The target is a PA2169 family four-helix-bundle protein from Erysipelotrichaceae.

Target sequence: MSECAKALNQLLKGTHMGATLFEDLEVKVKDEKLKQLIDDCLKRLRKHEELLSHHVEQMQEAPSEDGGFFGAISELGAMMRQAVLDDEQDLVQECMKYMESAIKALNQFEQKQLIMEPMVQRSLYYMRDDYMIIYHSFHQYALLHAN

Starting minibinder sequence: GEEEKFENLLFAVNFIGEMLESLAANLDPDKLDKLNAVVVKFIEWVAKQAAGLSPEKKREVYEALKAAVERYADQVGASPEARRKFDEALAKIV

A model of the two together, with the target as the first chain:
């Protein structure tokens, strides 16, 4: 597998885990406004999965799947969160931490300075813009609902 | 194949390790036993997934997971009993 396809698949794995995180958080959230923000975020992450999978396929490589292996990890992660997280502020902080991690992963990818098709580069810019917008939405929610 | 499973398992160890660091940062002491129990379940799940890997890959998974678990245990001040349970579960990998 080419270095670019490997790196895109690492981003794809992180996106799969993000989608499972937000599915878990959506079930746990009681506030309808936060639930809607999480749902909007999940829809964007599913689009990111499609874009990354498409680019990996265009490189004639197999995209990383989100099958039963990652489902089991999602369940374990959900159990860990269920054990320790209590309120809407805890939940929104988890959302923000994921967005920070997603942006960090894109920065690390960019530092590799890989040669890529312009369409791949445009997709990564769109994903970064989405992460920043989503992070801002969660941050505004956290500020408005502080105490 | 085996290589993809190994890479996915290492990815999972790193992902869960970071989640544990985040959860441990503000952990209510009353919830420590509950979180420790799930950590044991995670270690046992990793051991089950690693069963078909070569001895060399099992060792790499073991070392990565052991490092993440020890960081967690140090961060939360895990008891000798909890550390013993982690070590027993980790031993199943190799």

All structures and binding outcomes described here are computational predictions, not laboratory measurements.

## Trial 1: M19E

Predicted binding by the M19E variant surpasses that of the starting design, our first baseline. On the binder's first helix, M19 lies against target residues G77 and M80. Glutamate gives up those contacts and forms a salt bridge with the target's R81, while binder K34 loses touch with target A83. The new charge pair probably outweighs these losses, even though E19 also sits near the like charge of target E94. M19E joins the baseline.

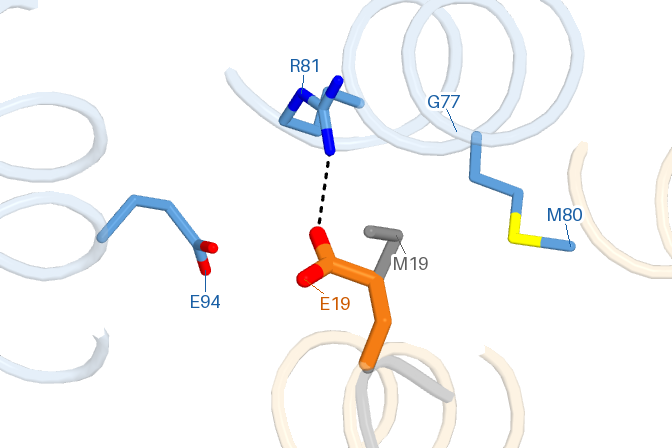
M19E beside target G77, M80, R81 and E94, with the old side chain in gray, the new one in orange and the target's residues in blue. Only one of the repeated predictions is pictured each time, with dashes for its possible hydrogen bonds; some don't hold up in repeat predictions, and the text doesn't count them.

## Trial 2: V38I and W45V

Next to the baseline, the variant with V38I and W45V is predicted to bind the target better. Both positions lie on the second helix. I38 keeps valine's contacts with target M79 and M80, whereas V45 touches only L76 of the patch that tryptophan covered: F69, A72, I73 and L76. Elsewhere, binder F42 reaches target I73 and binder K34 regains A83, although binder K41 leaves M79.

Removing the bulky ring may let the helix settle more comfortably, but neither substitution can be credited separately. Both are carried forward.

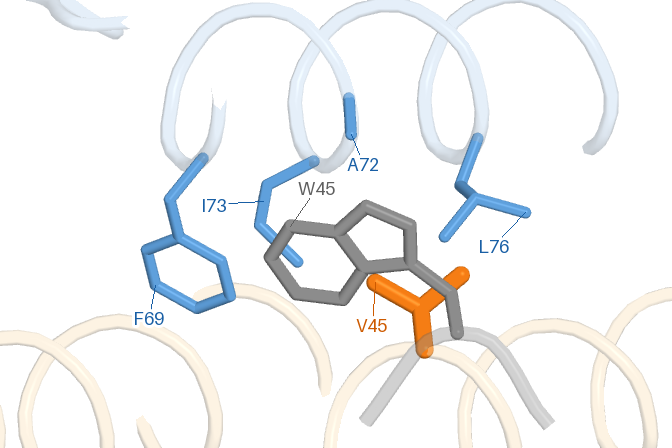
W45V with target F69, A72, I73 and L76.

## Trial 3: N8Q

With N8Q applied, binding to the target is presumably much reduced. N8, early in the first helix, forms a hydrogen bond with target K13 and rests against F69 and F70. Glutamine keeps the aromatic contacts but loses the bond. It offers the same amide group one methylene farther out, which suggests that the reach of this side chain matters as much as its polarity. The baseline keeps N8.

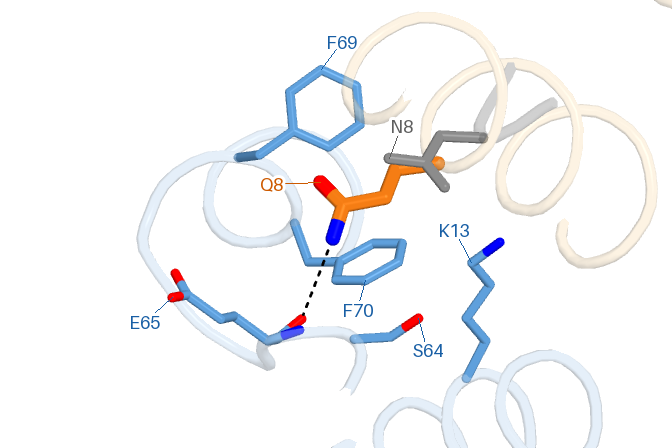
N8Q with target K13, S64, E65, F69 and F70.

## Trial 4: E19Y and I38W

Versus the baseline, the combination of E19Y and I38W is expected to bind far worse. The variant cannot be placed reliably on the target, so its contacts are unknown. Tyrosine removes the charge that pairs with target R81, and tryptophan puts a large ring where isoleucine fits against target M79 and M80. Lost attraction, crowding or both could be responsible. Neither substitution is kept.

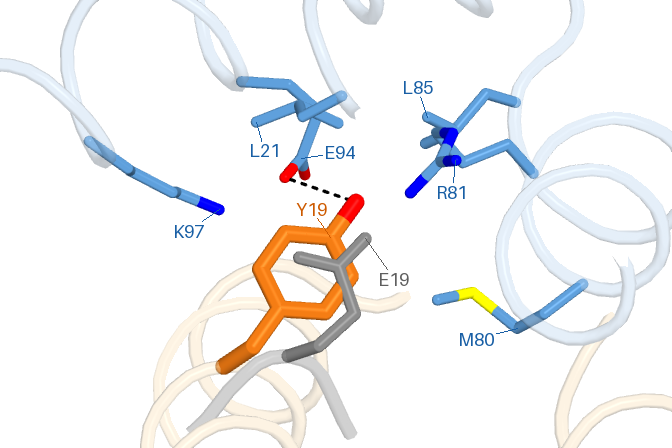
E19Y with target L21, M80, R81, L85, E94 and K97.

## Trial 5: F11W

The F11W variant is likely to bind the target far less avidly than the baseline. From the first helix, F11 lies across target K13, G14 and F70. Tryptophan retains F70 but trades the others for I73, and at the far end of the interface binder K31 loses its hydrogen bond to the backbone of target V84. The larger ring may fit poorly beside G14 and shift the whole binder. F11 stays.

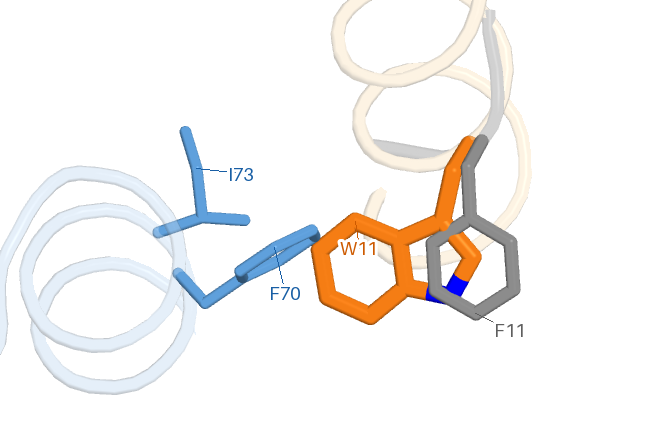
F11W with target F70 and I73, the old binder superimposed on the new pose.

## Trial 6: A12I and I16V

When you put A12I and I16V into the binder, predicted affinity for the target falls. These positions are one turn apart on the first helix. A12 nestles against target F69 and I73, and isoleucine extends its reach to F70, which binder F11 no longer touches. Shortening I16 to valine preserves the contact with target M80 but forfeits I73. Added bulk at one position apparently does not make up for its removal at the other, although their separate effects are unknown. The baseline is unchanged.

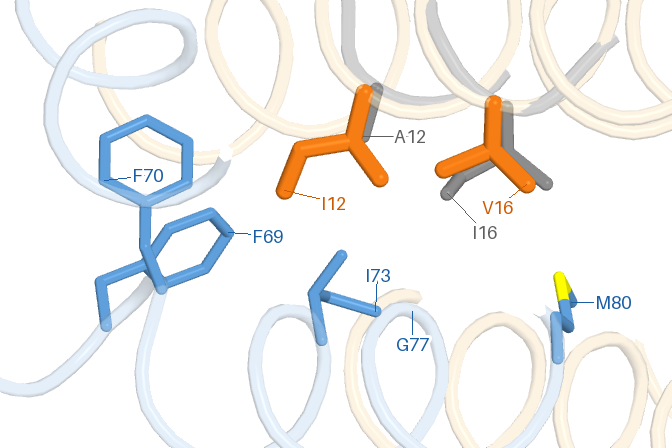
A12I and I16V with target F69, F70, I73, G77 and M80.

## Trial 7: L9I

Modelled binding by the L9I variant exceeds that of the baseline. Leucine and isoleucine both touch target F69 from this first-helix position. Around that ring, binder V45 gains a contact and binder N8 loses one. Moving the side chain's branch closer to the backbone may improve the local fit, but the contacts offer no clear explanation. L9I is carried forward alongside M19E, V38I and W45V.

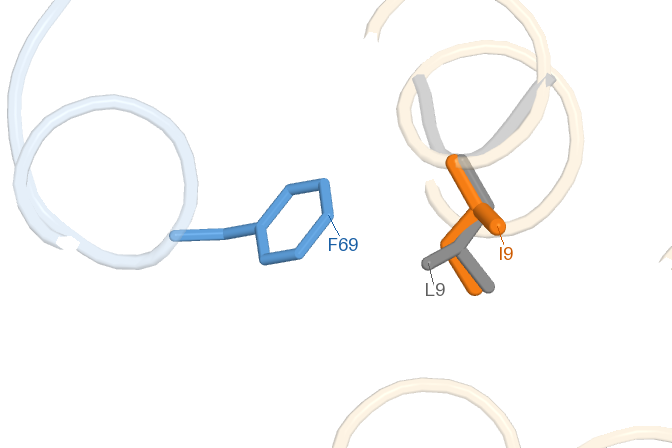
L9I with target F69.

## Trial 8: F15V and F42L

Next to the baseline, the variant with F15V and F42L binds the target far worse in the prediction. On the first helix, valine still meets target M17, as F15 does. On the second, F42 contacts target I73 and L76, whereas leucine contacts L76 and M80. Binder A12 also loses I73, and binder I16 loses M80. Replacing both rings with smaller side chains plausibly loosens the hydrophobic center of the interface, though the cost cannot be divided between them. Both phenylalanines stay.

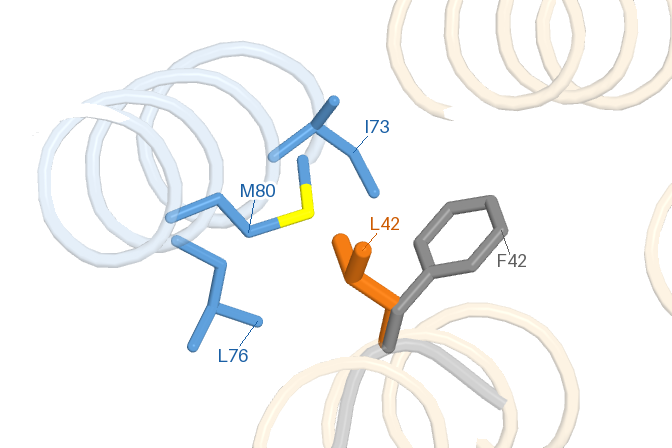
F42L with target I73, L76 and M80.

## Trial 9: F15M and K34W

With F15M and K34W applied, binding to the target is presumably greatly weakened. M15 keeps the contact with target M17, and W34, on the second helix, adds target M79 to lysine's contact with A83. However, binder L27 leaves target V84, binder K31 moves its hydrogen bond from the backbone of V84 to that of A83, and binder F11 loses target G14.

These shifts suggest a less favorable seating of the binder. Both variants lacking F15 fare badly, but each carries another substitution, so the ring's importance remains an inference. The pair is dropped.

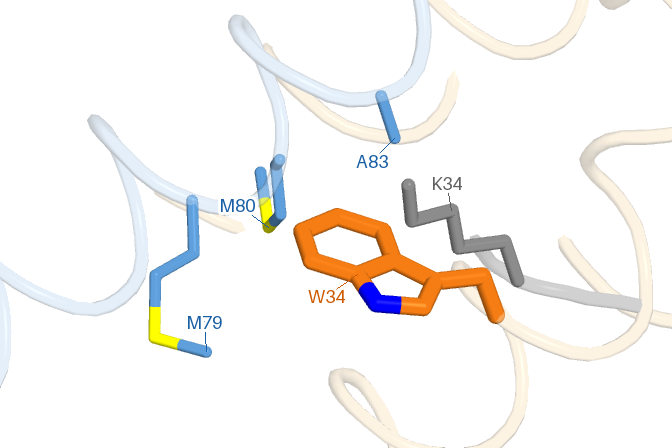
K34W with target M79, M80 and A83.

## Trial 10: Q49E

Versus the baseline, Q49E is computed to bind about equally well. Glutamine at this second-helix position touches target F69, and so does glutamate. The two are nearly the same shape, and the added charge finds no partner on the target, which may explain the indifference. The baseline retains Q49.

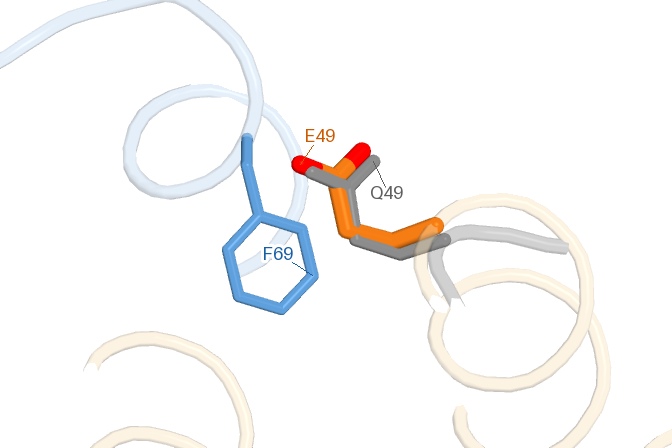
Q49E with target F69.

## Trial 11: L35Y

The L35Y variant is likely to bind the target much less avidly than the baseline. From the second helix, L35 fits against target M80 and V84. Tyrosine keeps V84 but exchanges M80 for A83. The first helix is affected too: despite some new contacts, binder A12 loses target I73 and binder I16 loses M80. The long, rigid ring is probably too large for the space leucine fills. L35 stays.

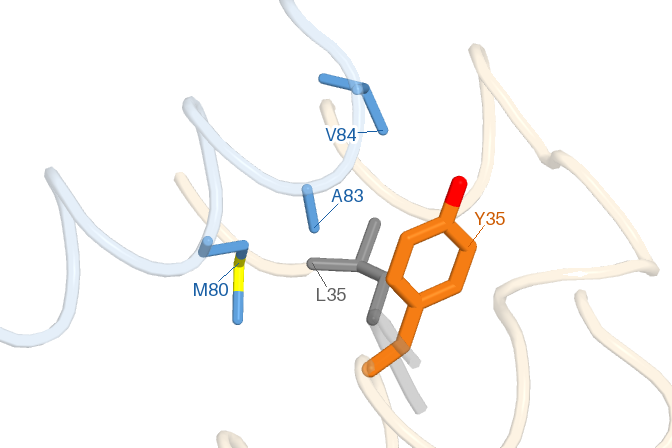
L35Y with target M80, A83 and V84.

## Trial 12: F42A

When you put F42A into the binder, affinity for the target is predicted to fall. Phenylalanine rests against target I73 and L76, while alanine only grazes L76 and M80. Binder F15 picks up I73, but binder I16 again loses M80, as it does in the variant containing F42L. This single substitution supports the idea that the ring fills useful space between the proteins. The baseline keeps F42.

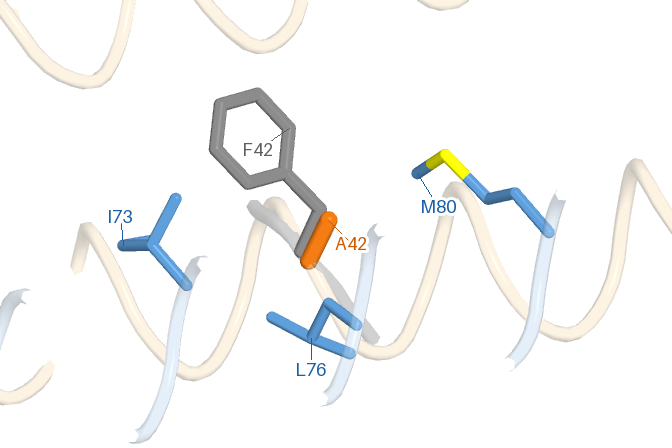
F42A with target I73, L76 and M80.

## Trial 13: L27I

Predicted binding by the L27I variant resembles that of the baseline. Position 27 lies in the loop between the binder's first two helices, where either side chain touches target V84 with no change in surrounding contacts. This spot seems to accept either branching pattern. L27 is retained.

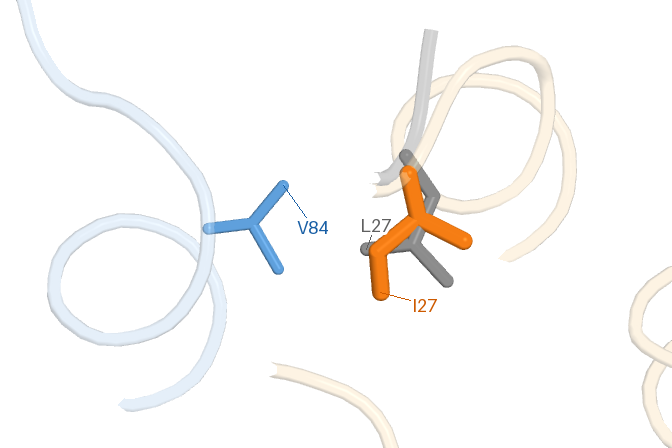
L27I with target V84.

## Trial 14: E18D

Next to the baseline, the E18D variant is expected to bind the target about equally well. E18, on the first helix, only brushes target S101, and the shorter aspartate makes no consistent contact with the target. The charge is preserved, and the lost contact is probably too marginal to matter. E18 stays.

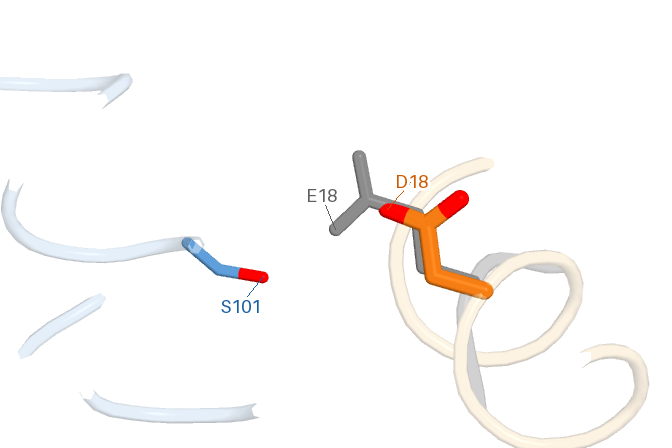
E18D with target S101.

## Trial 15: A12G and K31F

With A12G and K31F applied, binding to the target is presumably sharply reduced. Without alanine's methyl group, position 12 makes only faint contact with target F69, F70 and I73, and glycine also tends to destabilize helices. On the second helix, K31 lies against target V84, hydrogen-bonds to its backbone and forms a salt bridge with D86. Phenylalanine replaces all this with a nonpolar contact to A83. Either substitution could account for the decline, and neither is kept.

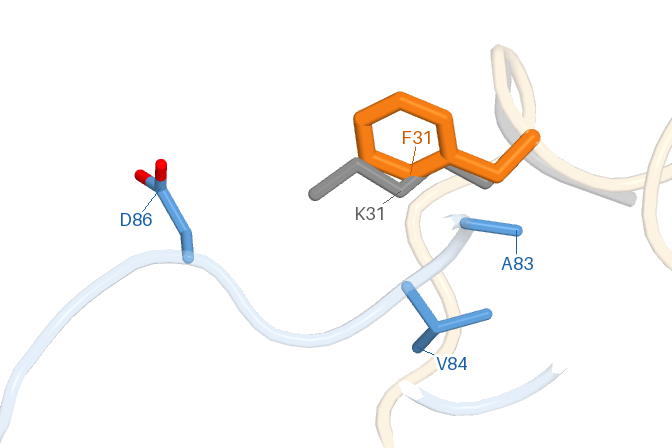
K31F with target A83, V84 and D86.

## What the predictions favor

The best design overall is the baseline from trial 7, carrying L9I, M19E, V38I and W45V. It is predicted to bind far better than the starting design, and its interface is modelled with confidence.

Final sequence: GEEEKFENILFAVNFIGEELESLAANLDPDKLDKLNAIVVKFIEVVAKQAAGLSPEKKREVYEALKAAVERYADQVGASPEARRKFDEALAKIV

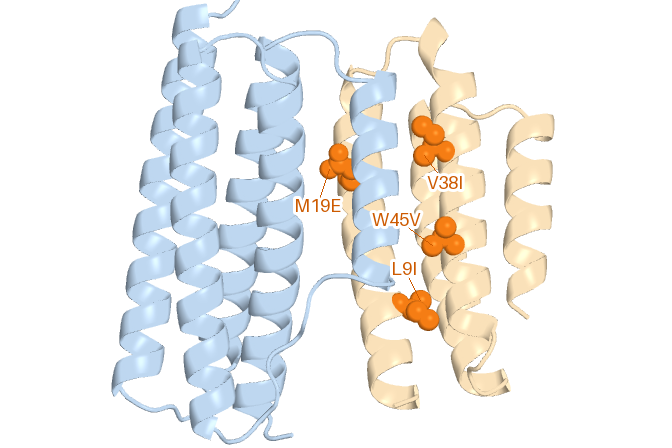
The final complex, with the target in pale blue, the binder in pale orange and the side chains that differ from the start as orange spheres.

The predictions favor a closely fitted hydrophobic surface along the target's stretch from F69 to V84. Binder I9, A12, F42 and V45 cover the region of target F69, I73 and L76, with isoleucine preferred to leucine at 9 and the ring at 42 preferred to alanine. Aliphatic side chains at binder positions 16, 20, 23, 35 and 38 surround target M80, while binder F11 and F15 extend the surface to target G14 and M17. The preferences at 12, 15, 16, 38 and 45 rest on paired substitutions, and positions 20 and 23 are untested.

Around this surface, the predictions favor polar groups of suitable length and charge: asparagine at 8 for target K13, glutamate at 19 for target R81 and, on paired evidence only, lysine at 31 for target D86 and the V84 backbone. Conservative changes at binder positions 18, 27 and 49 make little difference.

The changes to avoid are lengthening N8, stripping the ring from F42 and introducing oversized aromatics. Tryptophan at 11 and tyrosine at 35 each lower predicted binding sharply on their own, and the pairs that bring new rings to 19, 31, 34 or 38 fare badly too. Against this target, the predictions reward fit more than added bulk.